The site on this type-4 uracil-DNA glycosylase, a bacterial DNA repair enzyme, poses a mixed chemical problem. Leucines, methionines and a tryptophan lie among lysines and aspartates, beside a loop with exposed backbone. A nanobody must cover the greasy surface without stranding the polar groups.

Target sequence: MSFDKTWANLSETVKECQKCSLCDTRNHTVFGEGDVNAKLFFVGEAPGKDEDLSGKPFVGRAGKLLTKMIIAMGLQREDVFIANILKCRPPDNRNPSSEEIEKCVPYLKRQISIIQPKILCTLGSFATKTLLEEETPISKLRGKVYSYEGVSLVPTFHPAYLLRNASMKAKAWQDLQLVMKLLDTR

Starting nanobody: QVQLQESGGGSVQAGGSLTLSCAASGYTISNPIMGWFRQAPGKENEGVAAISSLIGRTTYADSVKGRFTISRDNAKDTVYLRMNSLKPEDTAIYYCASLRVDFLTDETYIYWGQGTQVTVSS

In silico complex, binder last:
């Protein structure tokens, strides 16, 4: 099966997914968006209200901050790929359950294996813990480079956290500068 | 004191070519997104092409795809717009622009050049 057909099949499978109860409350699944050949792949937690209504990742207030982060790095949003651990919105933006993660994270892992990015940038504790299978708090994990199946992984604070905690932007910026350094190596 | 200086504008017959240059100076922070915009008489400003500083990826308006090429000379801090197969519809003032976001201060900076006229006659 060719790359284009494999990606299209995954996209259609996610669009119609009924593997967990979130299919009963979502308006749209949120597959992800961006360059399917991206060197940089941002991973968040789950769709919020605006994402659920639009079917696009990171388009609300936190998403607008993520866009500013990308531009601050000297990139356009079209240069990267953006997705979440969950493809469906939990009601009232509650935390994902273990069952929801177990059913849904295989889609993200397939996206990563197909895109083969140079760098994963995980946004917040949830995405970081899920991919690294690590319970250490994000405050202790950030600022370093880890590995997910041979792909460099740089964790940082979630944009929603930064909206509430602007003083932490300096640390997040250090993490993004580490990503920029890794992208610039050739 | 960021300064953007365009050059290379002029008059050309339909089907001809021009290359615009934009020399940038005064940056204290690297990694701006650079691009070209144009404004035809009586029309709104339109994005034409952009190039990311970090990875060099280019984007284009649909109206110019396949005809225009944006490129960057990192050593000279200069961005180019090669315009081929020019049409009368391409007649406009072309502006070089840079977009920079200071993440820490939440400030967005957009700098514009003075513009250079491109006139394509039929």
């Amino acid at each position: 099966m060719s790359f284009d057909k494999t990606w299209a099949n995954l996209s259609e499978t996610v669009k119609e997914c009924q593997k967990c109860s979130l299919c009963d409350t979502r308006n749209h699944t949120v597959f992800g968006e961006g360059d399917v050949n991206a060197k940089l792949f941002f991973v968040g937690e789950a769709p919020g209200k605006d994402e659920d209504l639009s079917g696009k990742p990171f388009v609300g207030r936190a998403g607008k901050l993520l866009t500013k982060m990308i531009i601050a790095m000297g990139l356009q949003r079209e240069d990267v790929f953006i997705a979440n651990i969950l493809k469906c919105r939990p009601p009232d933006n509650r935390n994902p359950s273990s069952e929801e993660i177990e059913k849904c994270v295989p889609y993200l892992k397939r996206q990563i294996s197909i895109i083969q990015p140079k760098i994963l940038c995980t946004l917040g504790s949830f995405a970081t813990k899920t991919l690294l299978e690590e319970e250490t708090p994000i405050s202790k994990l950030r600022g370093k480079v880890y590995s997910y199946e041979g792909v460099s992984l740089v964790p940082t604070f979630h944009p929603a956290y930064l909206l509430r905690n602007a003083s932490m932007k300096a640390k997040a910026w250090q993490d993004l500068q580490l990503v920029m350094k890794l992208l610039d190596t050739r | 004191q960021v300064q953007l200086q365009e050059s290379g504008g002029g008059s050309v017959q339909a089907g001809g070519s021009l290359t615009l240059s934009c020399a940038a100076s005064g940056y204290t922070i690297s990694n701006p997104i650079m691009g070209w915009f144009r404004q035809a008489p009586g029309k709104e400003n339109e994005g034409v092409a952009a190039i990311s500083s970090l990875i060099g990826r280019t984007t284009y308006a649909d109206s110019v795809k396949g005809r225009f090429t944006i490129s960057r000379d990192n050593a000279k801090d200069t961005v180019y717009l090669r315009m081929n197969s020019l049409k009368p519809e391409d007649t406009a003032i072309y502006y070089c622009a840079s977009l920079r976001v200071d993440f820490l201060t939440d400030e967005t900076y957009i700098y514009w050049g003075q513009g250079t006229q491109v006139t394509v006659s039929s």

Numbering is sequential along each chain. All structures and mutational effects here are inferred by computation, not measured. Each variant is built on, and compared with, the best design so far, the incumbent.

Problem: Is the T59A/F103Y variant predicted to bind the target worse?

Solution: Yes, worse. Binder Ala59 gives up a faint contact with target Gln76. In CDR3, Tyr103 keeps phenylalanine's contacts with target Leu65, Met69, Lys169 and Trp173 and adds others. However, the pose shifts, and binder Ser53 and Leu54 lose backbone hydrogen bonds to target Gly74, which may outweigh the gains.

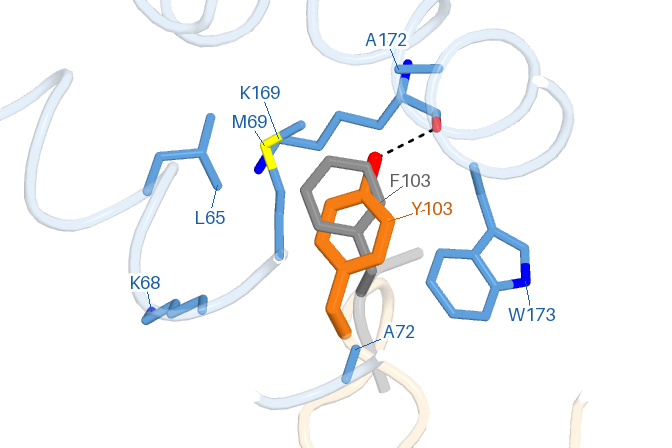
F103Y, with the old side chain gray, the new one orange, and target residues including Leu65, Met69, Lys169 and Trp173 blue. Dashes in these pictures mark polar contacts in a single prediction; the text counts only contacts that most of the models share.

Problem: With L99I, is predicted binding tightened or loosened?

Solution: Tightened, by the look of it, and L99I is carried forward. This CDR3 residue actually loses its contact with target Ile71. The benefit may come from a shifted pose, which sacrifices backbone bonds to target Gly74 but brings binder Ile29 against target Met180 and Asp184, and binder Pro32 against target Met73.

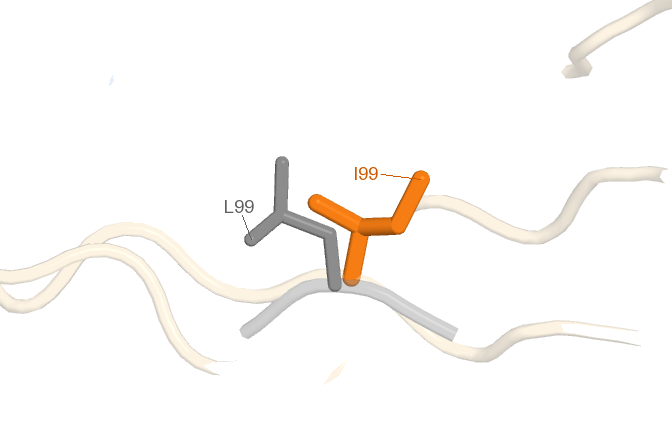
L99I, with the old binder laid onto the new pose and no target residue near enough to draw.

Problem: Which direction does modelled affinity move with S30Y/I55G/L104I?

Solution: Downward. Binder Tyr30 reaches target Met180 and binder Ile104 adds target Trp173, but Gly55 in CDR2 abandons isoleucine's packing on target Leu75 and Asp79. The pose shifts, undoing the new contacts of binder Ile29. No single mutation can be blamed from this variant alone.

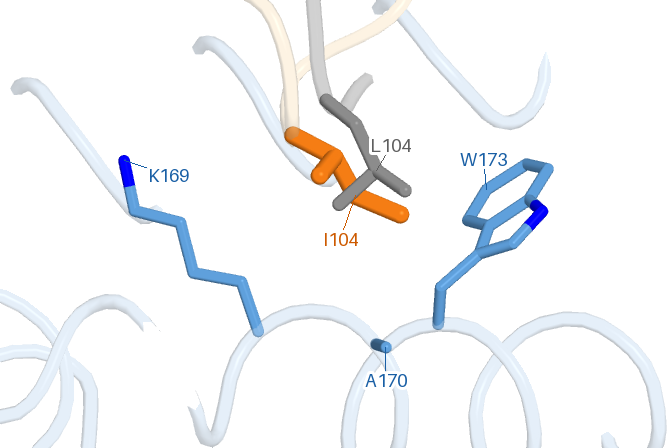
L104I beside target Lys169, Ala170 and Trp173.

Problem: What is S30Y/L54I/I110T predicted to do to the interaction?

Solution: It loosens the interaction. Binder Tyr30 settles against target Met180 and Lys181 while neighboring Ile29 loses its hold, so the ring may merely displace an existing contact. Binder Ile54 keeps leucine's partners, target Met180 and Leu183, and position 110 stays off the interface.

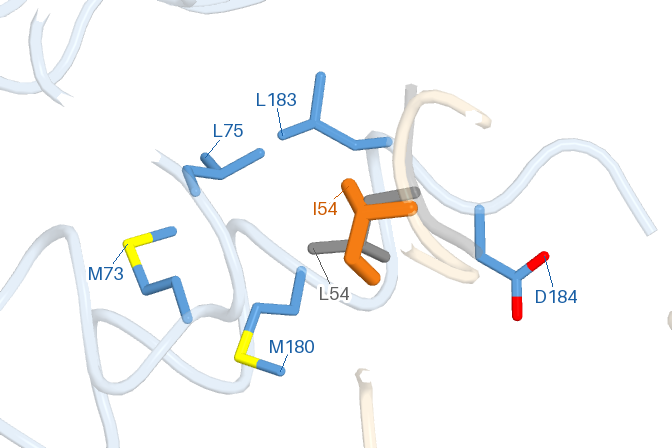
L54I near target Met180, Leu183 and Asp184.

Problem: What is the expected affinity change for the L104I variant?

Solution: A decrease. This CDR3 residue still rests on target Lys169 and Ala170 and now also meets Trp173, so the contacts do not explain the loss. Branching nearer the backbone may suit the loop less well.

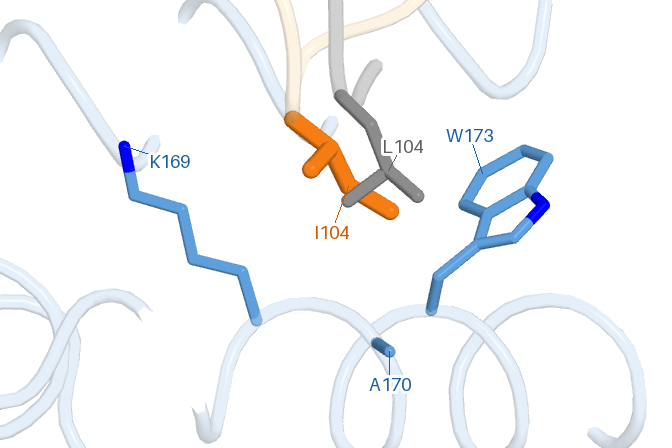
L104I with target Lys169, Ala170 and Trp173.

Problem: What happens to predicted affinity when L54I/I55G is introduced?

Solution: Affinity falls. Binder Ile54 keeps target Leu183 but loses Met180, and binder Gly55 leaves target Leu75 and Asp79. As the pose shifts, binder Ile33 gains target Leu75 and Gln76, apparently too little to repay these losses and those at binder Ile29 and Pro32.

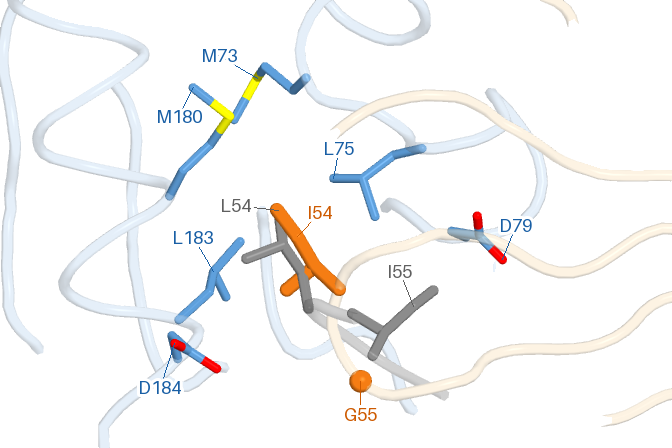
L54I/I55G near target Leu75, Asp79, Met180 and Leu183.

Problem: Is the P32R/L54I/I55G variant expected to bind worse?

Solution: No, better, and it becomes the incumbent. Only P32R separates it from the previous variant, so arginine makes the difference in this background. Yet this CDR1 residue just grazes target Ala72 and Gly74, whereas proline lay against Met73, Gly74 and Met180. Its effect may be indirect, perhaps freeing the loop. In the shifted pose, binder Ile54 meets target Leu183 and Asp184, and binder Ser52 hydrogen-bonds to target Asp79.

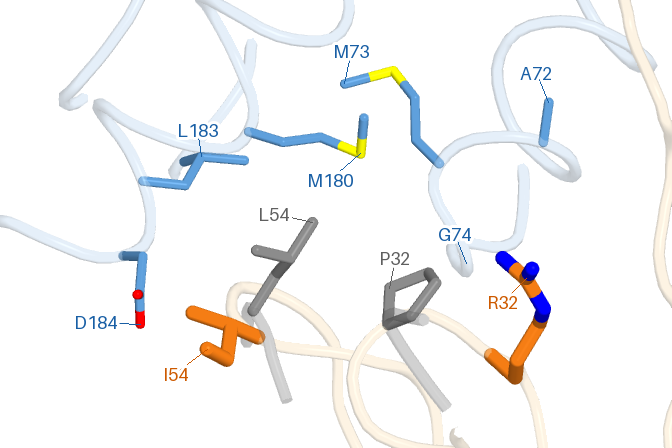
P32R and L54I near target Ala72, Gly74, Leu183 and Asp184.

Problem: Does G55D/G56V tighten or loosen modelled binding?

Solution: It appears to loosen it. Binder Asp55 forms a salt bridge with target Lys39, while binder Val56 loses glycine's light contacts with target Leu75 and Asp79. Glycines permit backbone angles that other residues resist, and replacing both may strain CDR2.

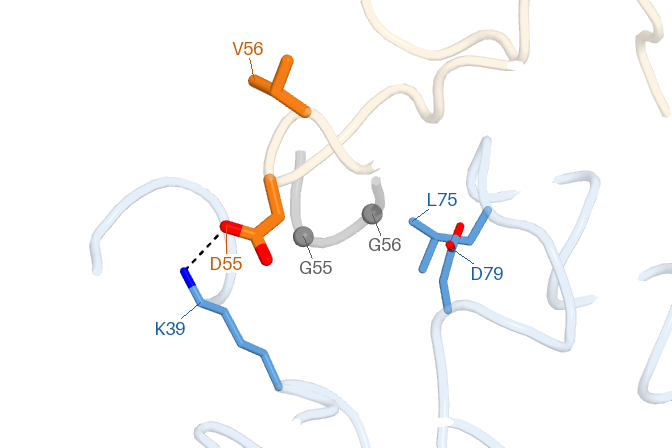
G55D/G56V beside target Lys39, Leu75 and Asp79.

Problem: Which way does predicted affinity move with S53G?

Solution: Nowhere much, so the incumbent keeps Ser53. Glycine loses serine's additional hydrogen bonds to the backbone of target Met73 and Gly74 but preserves the backbone-to-backbone bond with Gly74. The side chain therefore seems dispensable.

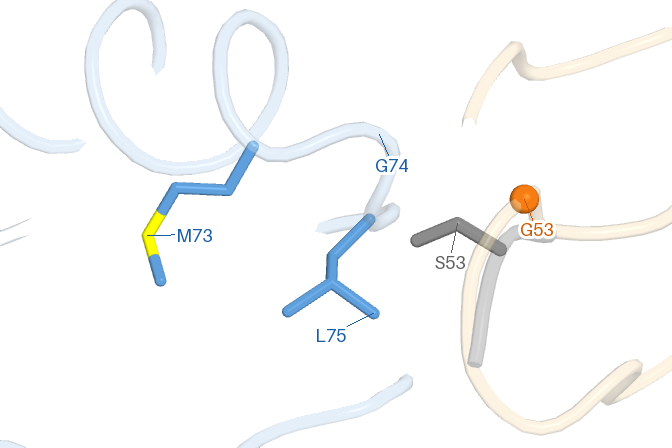
S53G next to target Met73, Gly74 and Leu75.

Problem: What does I54L do to the modelled interaction?

Solution: It loosens it greatly. Binder residue 54 leaves target Leu183 and Asp184 for Leu75. Binder Ile33 also loses target Leu75 and Gln76, and binder Arg57 loses its salt bridge with target Asp35. In this pose, isoleucine's shape seems to position the surrounding residues.

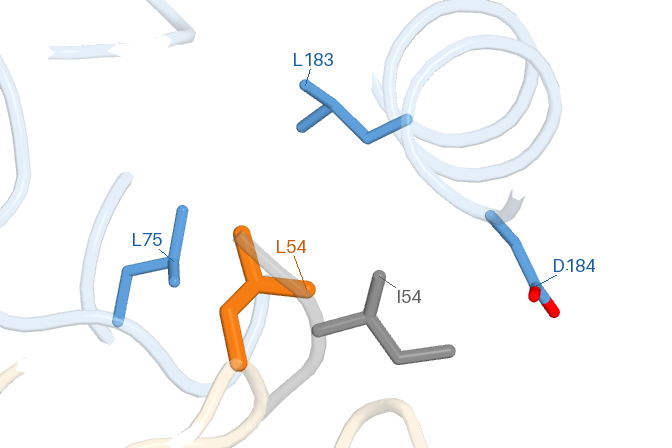
I54L among target Leu75, Leu183 and Asp184.

Problem: What affinity change is expected for S30Y/T105K?

Solution: An increase, and both mutations join the incumbent. Unlike serine, Tyr30 in CDR1 reaches the target, now hydrogen-bonding to Asp184 instead of lying on Met180 as in earlier variants. Binder residue 105 makes no lasting contact before or after. The hydroxyl–carboxylate pairing is a plausible cause, though the mutations are not separated.

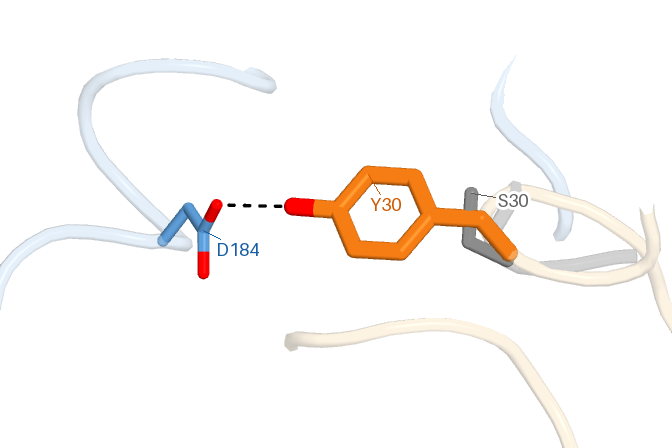
S30Y beside target Asp184.

Problem: What happens to computed affinity with R32K/I33L/S53P?

Solution: Affinity falls sharply. Binder Lys32 loses arginine's faint contact with target Gly74, and binder Leu33 keeps target Gln76 but loses Gly74 and Leu75. Binder Pro53, lacking both a backbone NH and a hydroxyl, makes none of serine's hydrogen bonds to that loop. Binder Tyr30 also releases target Asp184. Several losses probably contribute.

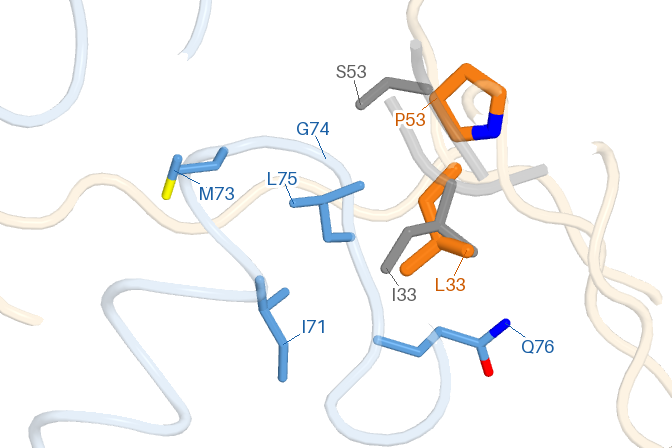
I33L/S53P by target Met73, Gly74, Leu75 and Gln76.

Problem: Is the I33T variant predicted to bind worse?

Solution: Yes, far worse. Threonine in CDR1 hydrogen-bonds to the backbone of target Gly74 and still touches Gln76, but loses isoleucine's packing on Gly74 and Leu75. A small polar side chain seems a poor substitute for that hydrophobic cover.

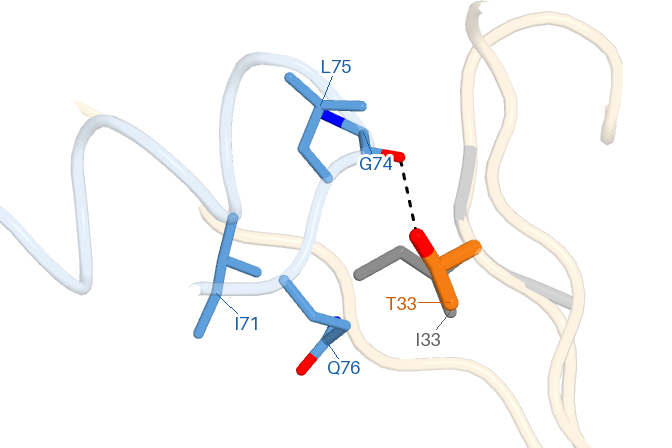
I33T beside target Gly74, Leu75 and Gln76.

Problem: With F103Y/D106V, is predicted binding tightened or loosened?

Solution: Greatly loosened, with no pose reliable enough to read contacts from. In the incumbent, binder Phe103 nestles among target Leu65, Met69, Lys169 and Trp173, and binder Asp106 pairs with target Lys68. Adding a hydroxyl to that largely greasy site or removing the charge could each be costly.

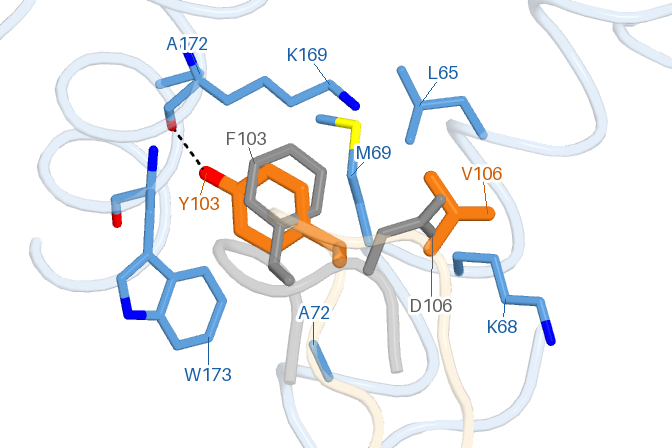
F103Y/D106V with target Leu65, Lys68, Met69, Lys169 and Trp173.

Problem: Which direction does expected affinity move with G55H/I99L/D106V?

Solution: Steeply downward. Binder His55 gains firmer contact with target Lys39 and a hydrogen bond to the backbone of Leu183. Binder residue 99 touches target Ile71 as either isoleucine or leucine. Binder Val106 still contacts target Lys68 but cannot form aspartate's salt bridge. Both D106V variants fare badly, which implicates that charge without isolating it.

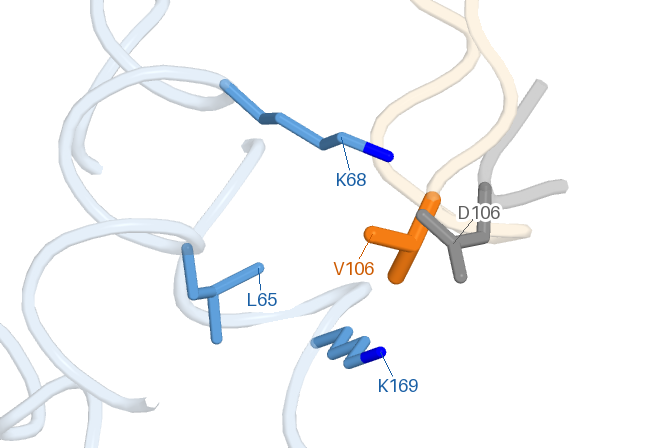
D106V near target Leu65, Lys68 and Lys169.

The best design carries S30Y/P32R/L54I/I55G/L99I/T105K. It is predicted to bind far better than the start, with a confidently modelled interface.

Final nanobody: QVQLQESGGGSVQAGGSLTLSCAASGYTIYNRIMGWFRQAPGKENEGVAAISSIGGRTTYADSVKGRFTISRDNAKDTVYLRMNSLKPEDTAIYYCASIRVDFLKDETYIYWGQGTQVTVSS

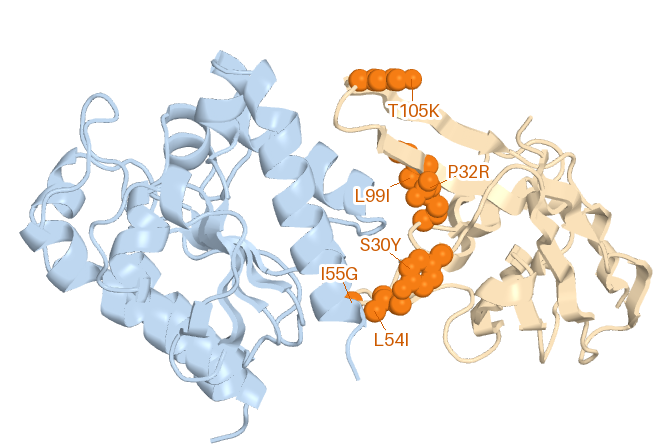
The final complex, with the target pale blue, the binder pale orange and side chains that differ from the start as orange spheres.

The predictions favor hydrophobic side chains of particular shapes: binder Ile33 over the target's Gly74–Gln76 loop, binder Ile54 against target Leu183, and binder Ile99 and Val101 by target Ile71. Binder Phe103 and Leu104 cover the patch around target Trp173.

Around these, the favored design pairs binder Tyr30 with target Asp184, binder Ser52 with target Asp79, binder Arg57 with target Asp35, and binder Asp106 with target Lys68. Binder position 53 should keep its backbone bond to target Gly74, and Arg32 seems to help indirectly.

The predictions discourage threonine at binder position 33, isoleucine at 104 and, in the final pose, leucine at 54. On the weaker evidence of combined mutations, they also discourage proline at 53, tyrosine at 103, replacing the glycines at 55 and 56, and removing the charge at 106.